Nanobody mutants against PqqA binding protein

The target was PqqA binding protein: MSLPSLDSVPMLRRGFRFQFEPAQDCHVLLYPEGMVKLNDSAGEILKLVDGRRDVAAIVAALRERFPEVPGIDEDILAFLEVAHAQFWIELQ

The starting nanobody, numbered sequentially rather than by an antibody scheme, was: EVQLVESGGGLVQPGRSLTLSCAASGFSITDFTMGWYRQAPGKQRELVAAIRRTRTGYADSVKGRFTISRDNAKNSIYLQMNSLRPEDTALYYCAALSAVLLIDYWGQGTQVTVSS

Predicted complex (target, then binder):
């Protein structure tokens, strides 16, 4: 399956590390050849990417934390689609 | 150059209305969640209203009184604020947020003061 769905279980691919980087004042994805700086929204999504919860659970958690944000499910799916295409994550 | 420029703030009496505008340049708002945030003295910044495509969301404290809207042709968003109360006094910021593009843009803010 090449596109994420609500029942997909995303997981960081081997070789990527998600962490907060104080020098950049943001979350980052680290890999052997470099670093991706993440904005707050991408960081909040990736905090919940653990290889155990599905996308529906990620959406529910972020809806609860940010109830005023419309279309959060669409934003999460779109982000995960890009992350998958960039080989940051795999889907189970 | 990317910019978000807010306008329309001012001093108004309780019960009156204001319309805030935010004009974006250097990017298209259609790919972003656009929002209005506010920060009162001594308080943390809070989301007031947001719009993503045609879907909207509002803080409970403003539901029924405030309306967010978007004009794609003018690359702008608006906040119609009705029945203003003193507790609506704050610096109001326009924001454009995208997890997909890894972008957060912020305006400099426009002051709204509701006082007798």
């Amino acid at each position: 399956m090449s596109l994420p769905s609500l029942d997909s279980v995303p997981m960081l691919r081997r070789g990527f590390r998600f962490q907060f980087e104080p020098a950049q004042d943001c979350h980052v994805l680290l890999y052997p050849e470099g670093m991706v700086k993440l904005n707050d929204s991408a960081g909040e999504i990736l905090k919940l990417v653990d290889g155990r919860r599905d996308v529906a659970a990620i959406v529910a958690a972020l809806r609860e934390r940010f109830p005023e944000v419309p279309g959060i499910d669409e934003d999460i799916l779109a982000f995960l689609e890009v992350a998958h295409a960039q080989f940051w994550i795999e889907l189970q | 150059e990317v910019q978000l420029v807010e306008s329309g703030g001012g001093l108004v009496q309780p019960g009156r209305s204001l319309t805030l505008s935010c004009a974006a340049s250097g990017f298209s708002i259609t790919d972003f969640t656009m929002g209005w945030y506010r920060q009162a003295p001594g308080k943390q910044r809070e989301l007031v209203a947001a719009i993503r495509r045609t879907r909207t969301g509002y803080a409970d404290s403003v539901k029924g009184r405030f309306t967010i809207s978007r004009d794609n042709a003018k690359n702008s968003i608006y906040l119609q604020m009705n029945s203003l109360r003193p507790e609506d006094t704050a610096l109001y910021y326009c924001a454009a947020l995208s997890a997909v593009l890894l972008i957060d843009y912020w305006g400099q803010g426009t002051q709204v003061t509701v006082s007798s």

All structures and outcomes here came from computational prediction, and none from an assay.

With L97W present, the binder's hold on the target was predicted to loosen. In the starting design, which was the first baseline, L97 in CDR3 had no consistent target contact. The tryptophan mutant could not be placed on the target with confidence, so no contacts were available to explain the drop. The edit was not kept.

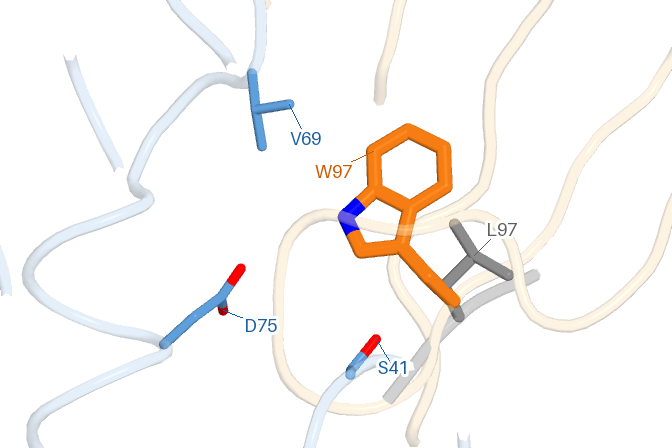
Binder edit L97W near target S41, V69 and D75, with the old side chain in gray, the new one in orange and target residues in blue. The close-ups each come from a single predicted structure, whose polar contacts are dashed; the text follows the consensus of the predictions, so the two can differ.

Versus the baseline, the R55A mutant was predicted to be about as good a binder. R55 in CDR2 had formed salt bridges with target D73 and E74, whereas alanine rested against target P70. The binder's R53 picked up a salt bridge to E74, which may have made up for the lost charge. The baseline did not change.

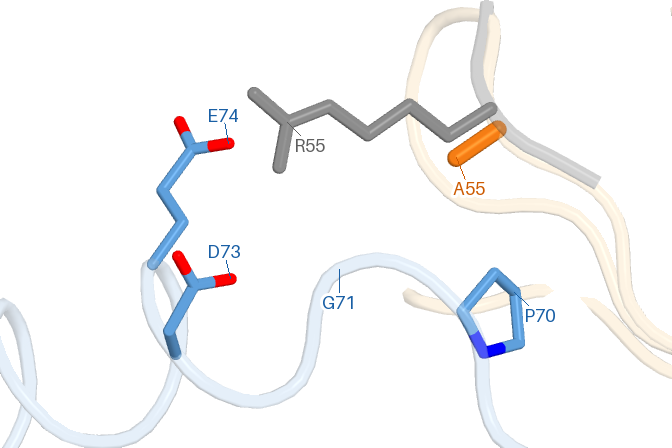
Binder edit R55A with target P70, G71, D73 and E74.

When introduced into this binder, R55K+G57S+D104G impaired predicted binding. In the baseline, R55 paired with target D73 and E74, G57 in CDR2 grazed target E68 and P70, and D104 in CDR3 hydrogen-bonded to target N39 while lying near the like-charged D40. The mutant gave no reliable complex, and the loss could not be assigned to any one edit. All three were dropped.

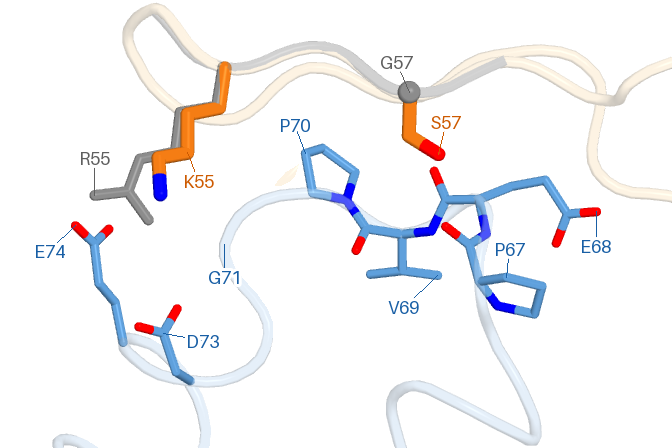
Binder edits R55K+G57S, laid onto the baseline pose, with target P67 to G71, D73 and E74.

With R55F in place, the modelled hold on the target weakened. Phenylalanine had no charge with which to replace the arginine's salt bridges to target D73 and E74, and no dependable binding mode emerged. Since alanine had been tolerated here, a bulky nonpolar ring beside the acidic patch seemed a likelier cause than the lost charge alone. R55 stayed.

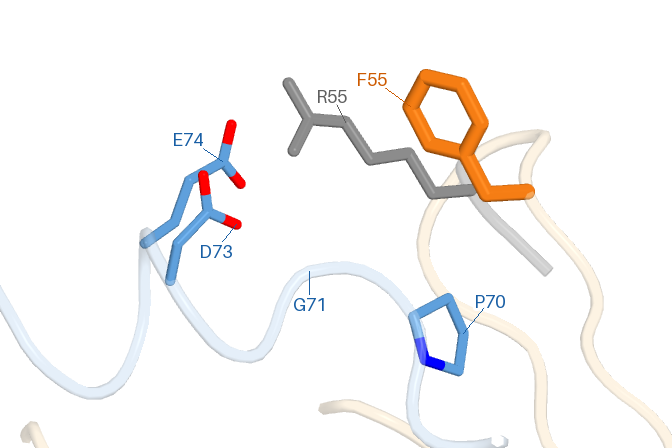
Binder edit R55F with target P70, G71, D73 and E74.

Compared with the baseline, I51M+A59R+I103K was predicted to be the stronger binder. In CDR2, M51 only brushed target P70, as isoleucine had, while R59 turned a marginal contact with target E68 into a salt bridge. In CDR3, K103 kept the backbone hydrogen bond to target N39, a bond that needed no particular side chain. The salt bridge was the visible change, but this mutant alone could not show which edit helped. It became the baseline.

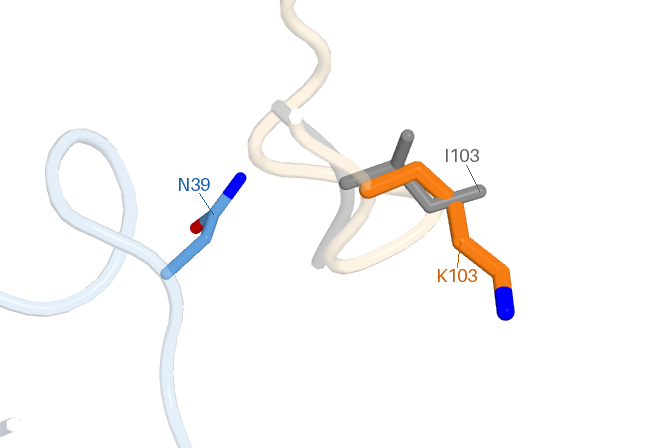
Binder edit I103K with target N39.

Introducing R59A into the new baseline improved predicted binding. The return to alanine removed the salt bridge with target E68, and binder D104 also lost a hydrogen bond to the backbone of target D40, so the contacts did not explain the gain. The result suggested that the previous improvement had come from I51M, I103K or both, and that a plausible salt bridge need not be a useful one. The baseline was now the starting design with I51M+I103K.

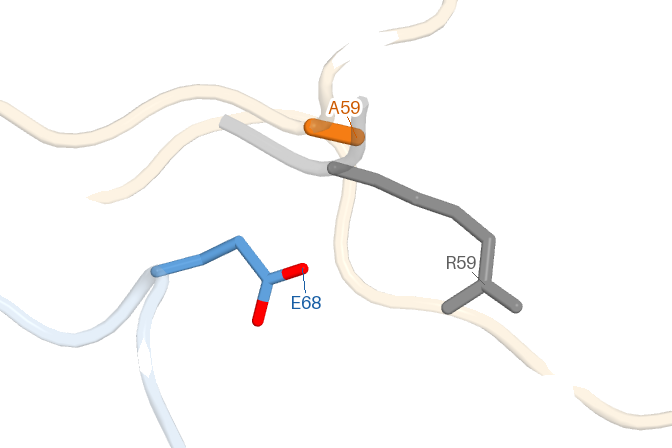
Binder edit R59A with target E68.

Once R55Y was present, the binder's computed hold loosened sharply. R55 had lain against target G71 and paired with D73 and E74, while the tyrosine mutant had no trustworthy placement. As with phenylalanine, an aromatic ring appeared to suit this acidic patch poorly, even with a hydroxyl added. The edit was discarded.

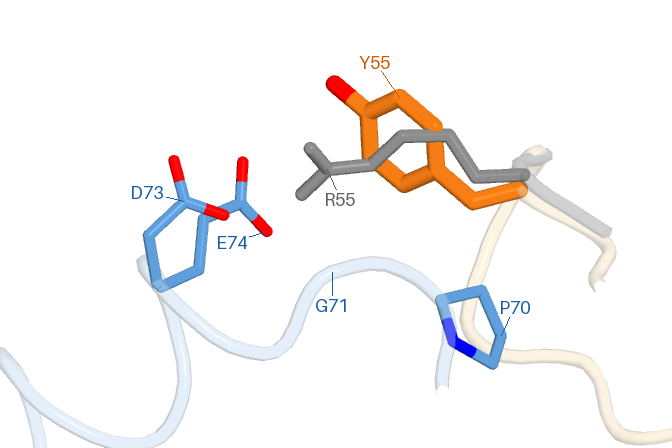
Binder edit R55Y with target P70, G71, D73 and E74.

Against the baseline, R52K+V100P+L102T was expected to be a far weaker binder. R52 in CDR2 had contacted target P70 and formed a salt bridge with D75. In CDR3, V100 had covered target A78 and F79, and L102 had leaned on target L38. The mutant's position on the target was uncertain. A shorter cation, a proline constraining the loop and a smaller, more polar side chain at 102 could each have contributed. None was carried forward.

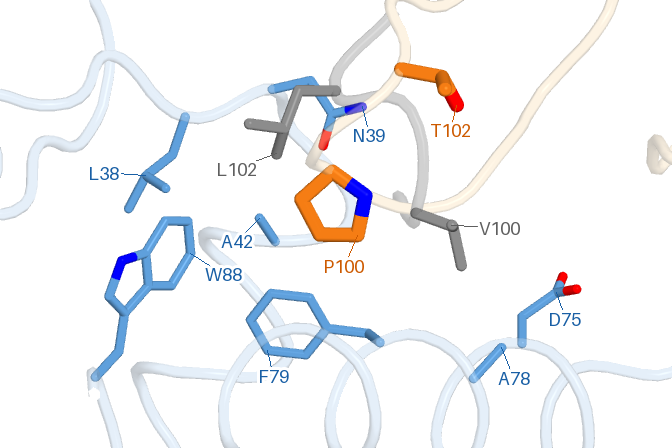
Binder edits V100P+L102T with target residues including L38, A78, F79 and W88.

Added to the baseline, T54D+R55E+K103R impaired modelled binding. Binder position 54 in CDR2 had no stable target contact before or after, and R103 kept the backbone bond to target N39. E55 gave up the salt bridges to target D73 and E74 for a hydrogen bond to the backbone of G71, which binder R52 now also touched. Bringing negative charge toward an acidic surface was a plausible cause, though the edits were not separated. The baseline stood.

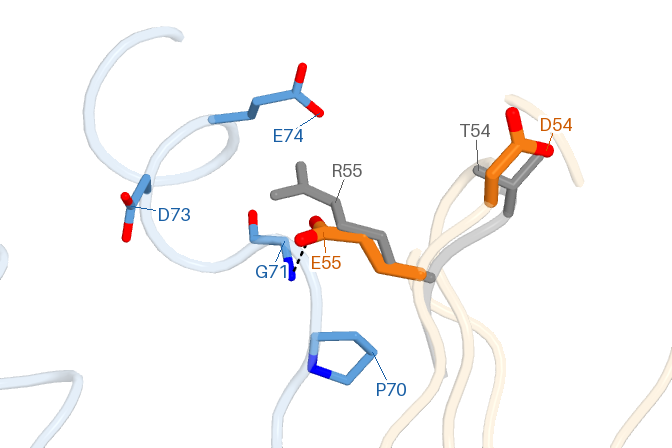
Binder edits T54D+R55E with target P70, G71, D73 and E74.

With A50F present, the hold on the target was predicted to loosen greatly. A50 in CDR2 had set its methyl group against target P70, and the mutant yielded no convincing complex. There was probably too little room for a phenyl ring at so close a contact. Alanine was retained.

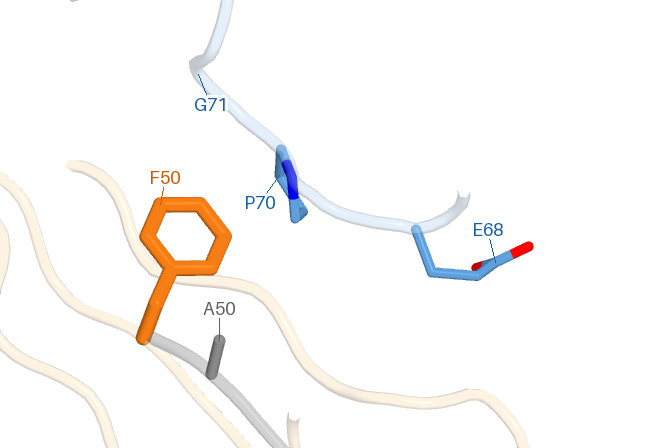
Binder edit A50F with target E68, P70 and G71.

Relative to the baseline, Y58N was computed to bind about equally well. Both tyrosine and asparagine at this CDR2 position only skimmed target E68, which suggested that the side chain mattered little to the interface. The edit was not adopted.

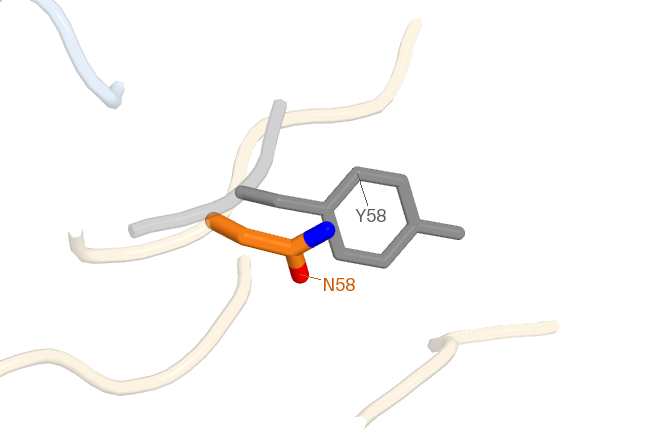
Binder edit Y58N, with no target residue close enough to be drawn.

When introduced into the baseline carrying I51M+I103K, L97W greatly improved predicted binding. Leucine had made no lasting contact, but the larger indole reached target V69. Binder A99 also gained a backbone hydrogen bond to target S41, and D104 regained its bond to the backbone of target D40, as though the tryptophan had helped seat CDR3. The same edit had fared worse in the starting design, so its benefit apparently depended on M51, K103 or both, for reasons the contacts did not reveal. This mutant became the baseline.

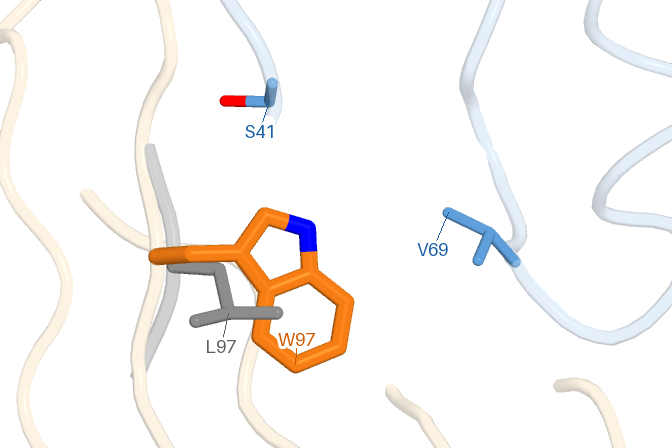
Binder edit L97W with target S41 and V69.

With A99Q in place, the modelled hold became much looser. A99 in CDR3 had nestled against target S41, A42 and F79. Glutamine kept those neighbours and reached I45 and D75 too, but the backbone hydrogen bond to S41 was lost, and binder V100 shifted from target F79 to V82. The longer side chain seemed to push the loop out of a snug fit, even while touching more of the target. It was not kept.

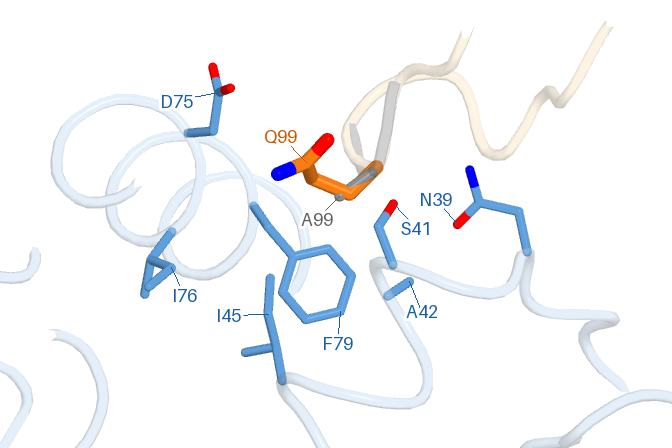
Binder edit A99Q with target residues including S41, A42, I45, D75 and F79.

Versus the baseline, G57H+S98Y+L102N was predicted to be much the weaker binder. G57 had sat at the edge of target E68 and P70, S98 in CDR3 had made a backbone hydrogen bond to target N39, and L102 had met target L38. The mutant could not be positioned reliably. Added bulk at 57 or 98 and the loss of a hydrophobic partner for L38 were all possible causes. The set was dropped.

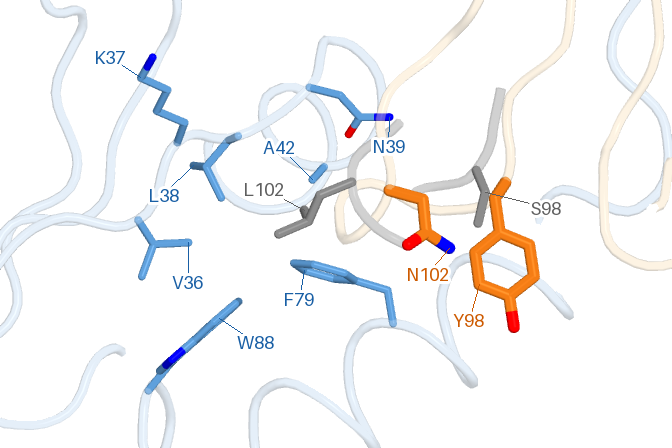
Binder edits S98Y+L102N, laid onto the baseline pose, with target residues including L38, N39, F79 and W88.

Putting W97N into the binder impaired computed binding. Asparagine formed a hydrogen bond to target S41, but the contact with target V69 disappeared, as did the backbone bond from binder A99 to S41. A small polar group apparently could not stand in for the indole's broad nonpolar surface. W97 remained.

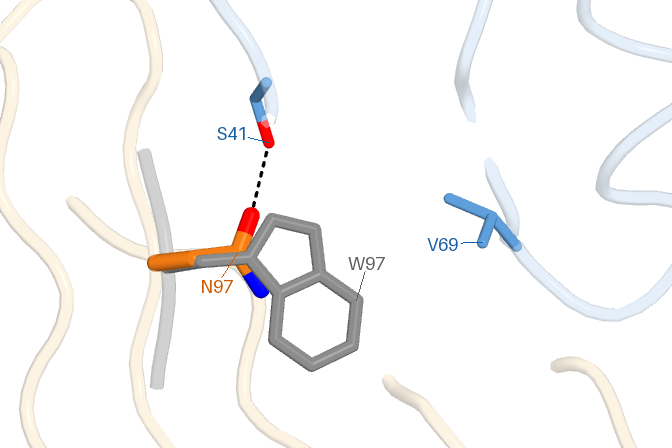
Binder edit W97N with target S41 and V69.

With T56F+Y58A+W97T present, the binder's predicted hold slackened markedly. CDR2 positions 56 and 58 stayed in only glancing contact with target P70 and E68, respectively, while T97 lost the contact with target V69 and made no stable replacement. Binder A99 lost its bond to target S41, and binder R52 left P70 and gained a salt bridge to E74. Removing the tryptophan probably contributed, given W97N, but the CDR2 edits may have added to the loss. The baseline was unchanged.

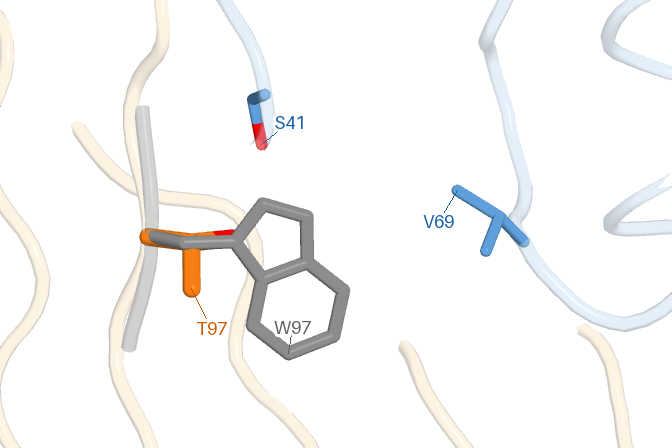
Binder edit W97T with target S41 and V69.

Compared with the baseline, R52G was expected to be the weaker binder. Glycine lost the salt bridge to target D75 and kept only a faint contact with P70. The hydrogen bond from T33 in CDR1 to target D75 also went, along with the salt bridge from binder R53 to target E74. R52 therefore seemed to support its neighbours on the acidic patch as well as making its own contacts, and it was retained.

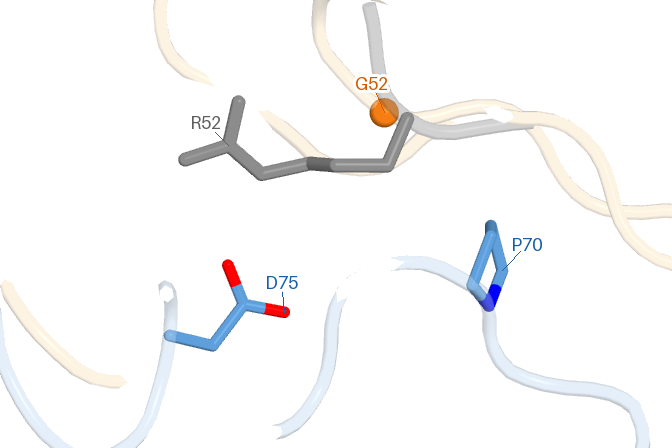
Binder edit R52G with target P70 and D75.

When introduced into this binder, G57Y severely impaired predicted binding. Glycine had made only slight contact with target E68 and P70, yet the tyrosine mutant gave no credible complex. The position may have lacked room for a large side chain, or needed a backbone shape that glycine adopts easily. Either would fit the earlier mutants containing G57S and G57H, although those carried other edits. G57 stayed.

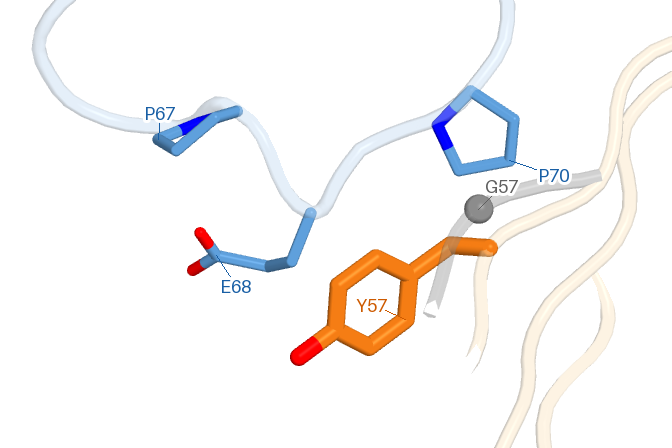
Binder edit G57Y with target P67, E68 and P70.

The best design overall was the starting nanobody with I51M+L97W+I103K. It was predicted to bind far better than the start, with a confidently modelled interface.

Its sequence was: EVQLVESGGGLVQPGRSLTLSCAASGFSITDFTMGWYRQAPGKQRELVAAMRRTRTGYADSVKGRFTISRDNAKNSIYLQMNSLRPEDTALYYCAAWSAVLLKDYWGQGTQVTVSS

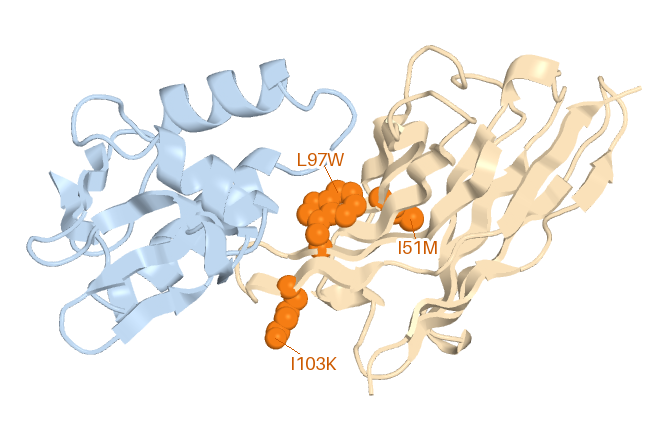
The whole final complex, with the target in pale blue, the binder in pale orange and the side chains that differ from the start as orange spheres.

The predictions favored a binder that met the target's acidic D73, E74 and D75 with arginines at CDR2 positions 52, 53 and 55, backed by a hydrogen bond from T33. Of those, R52 was costly to remove, while R55 could give way to alanine. Around target E68 and P70, they favored small residues at binder positions 50 and 57, alongside framework L47. In CDR3 they favored tryptophan at 97 against target V69, provided it came in the M51 and K103 background, and alanine at 99 against target S41, A42 and F79. Hydrophobic V100 and L102 covered target A78, F79 and L38, and S98, K103 and D104 hydrogen-bonded to target N39, though these binder positions were only ever edited in combination.

The predictions disfavored aromatic rings at binder positions 50, 55 and 57, glutamine at 99, small polar replacements for W97, and arginine at 59 despite its salt bridge. Less certainly, they also went against acidic residues in CDR2 and polar residues at 102.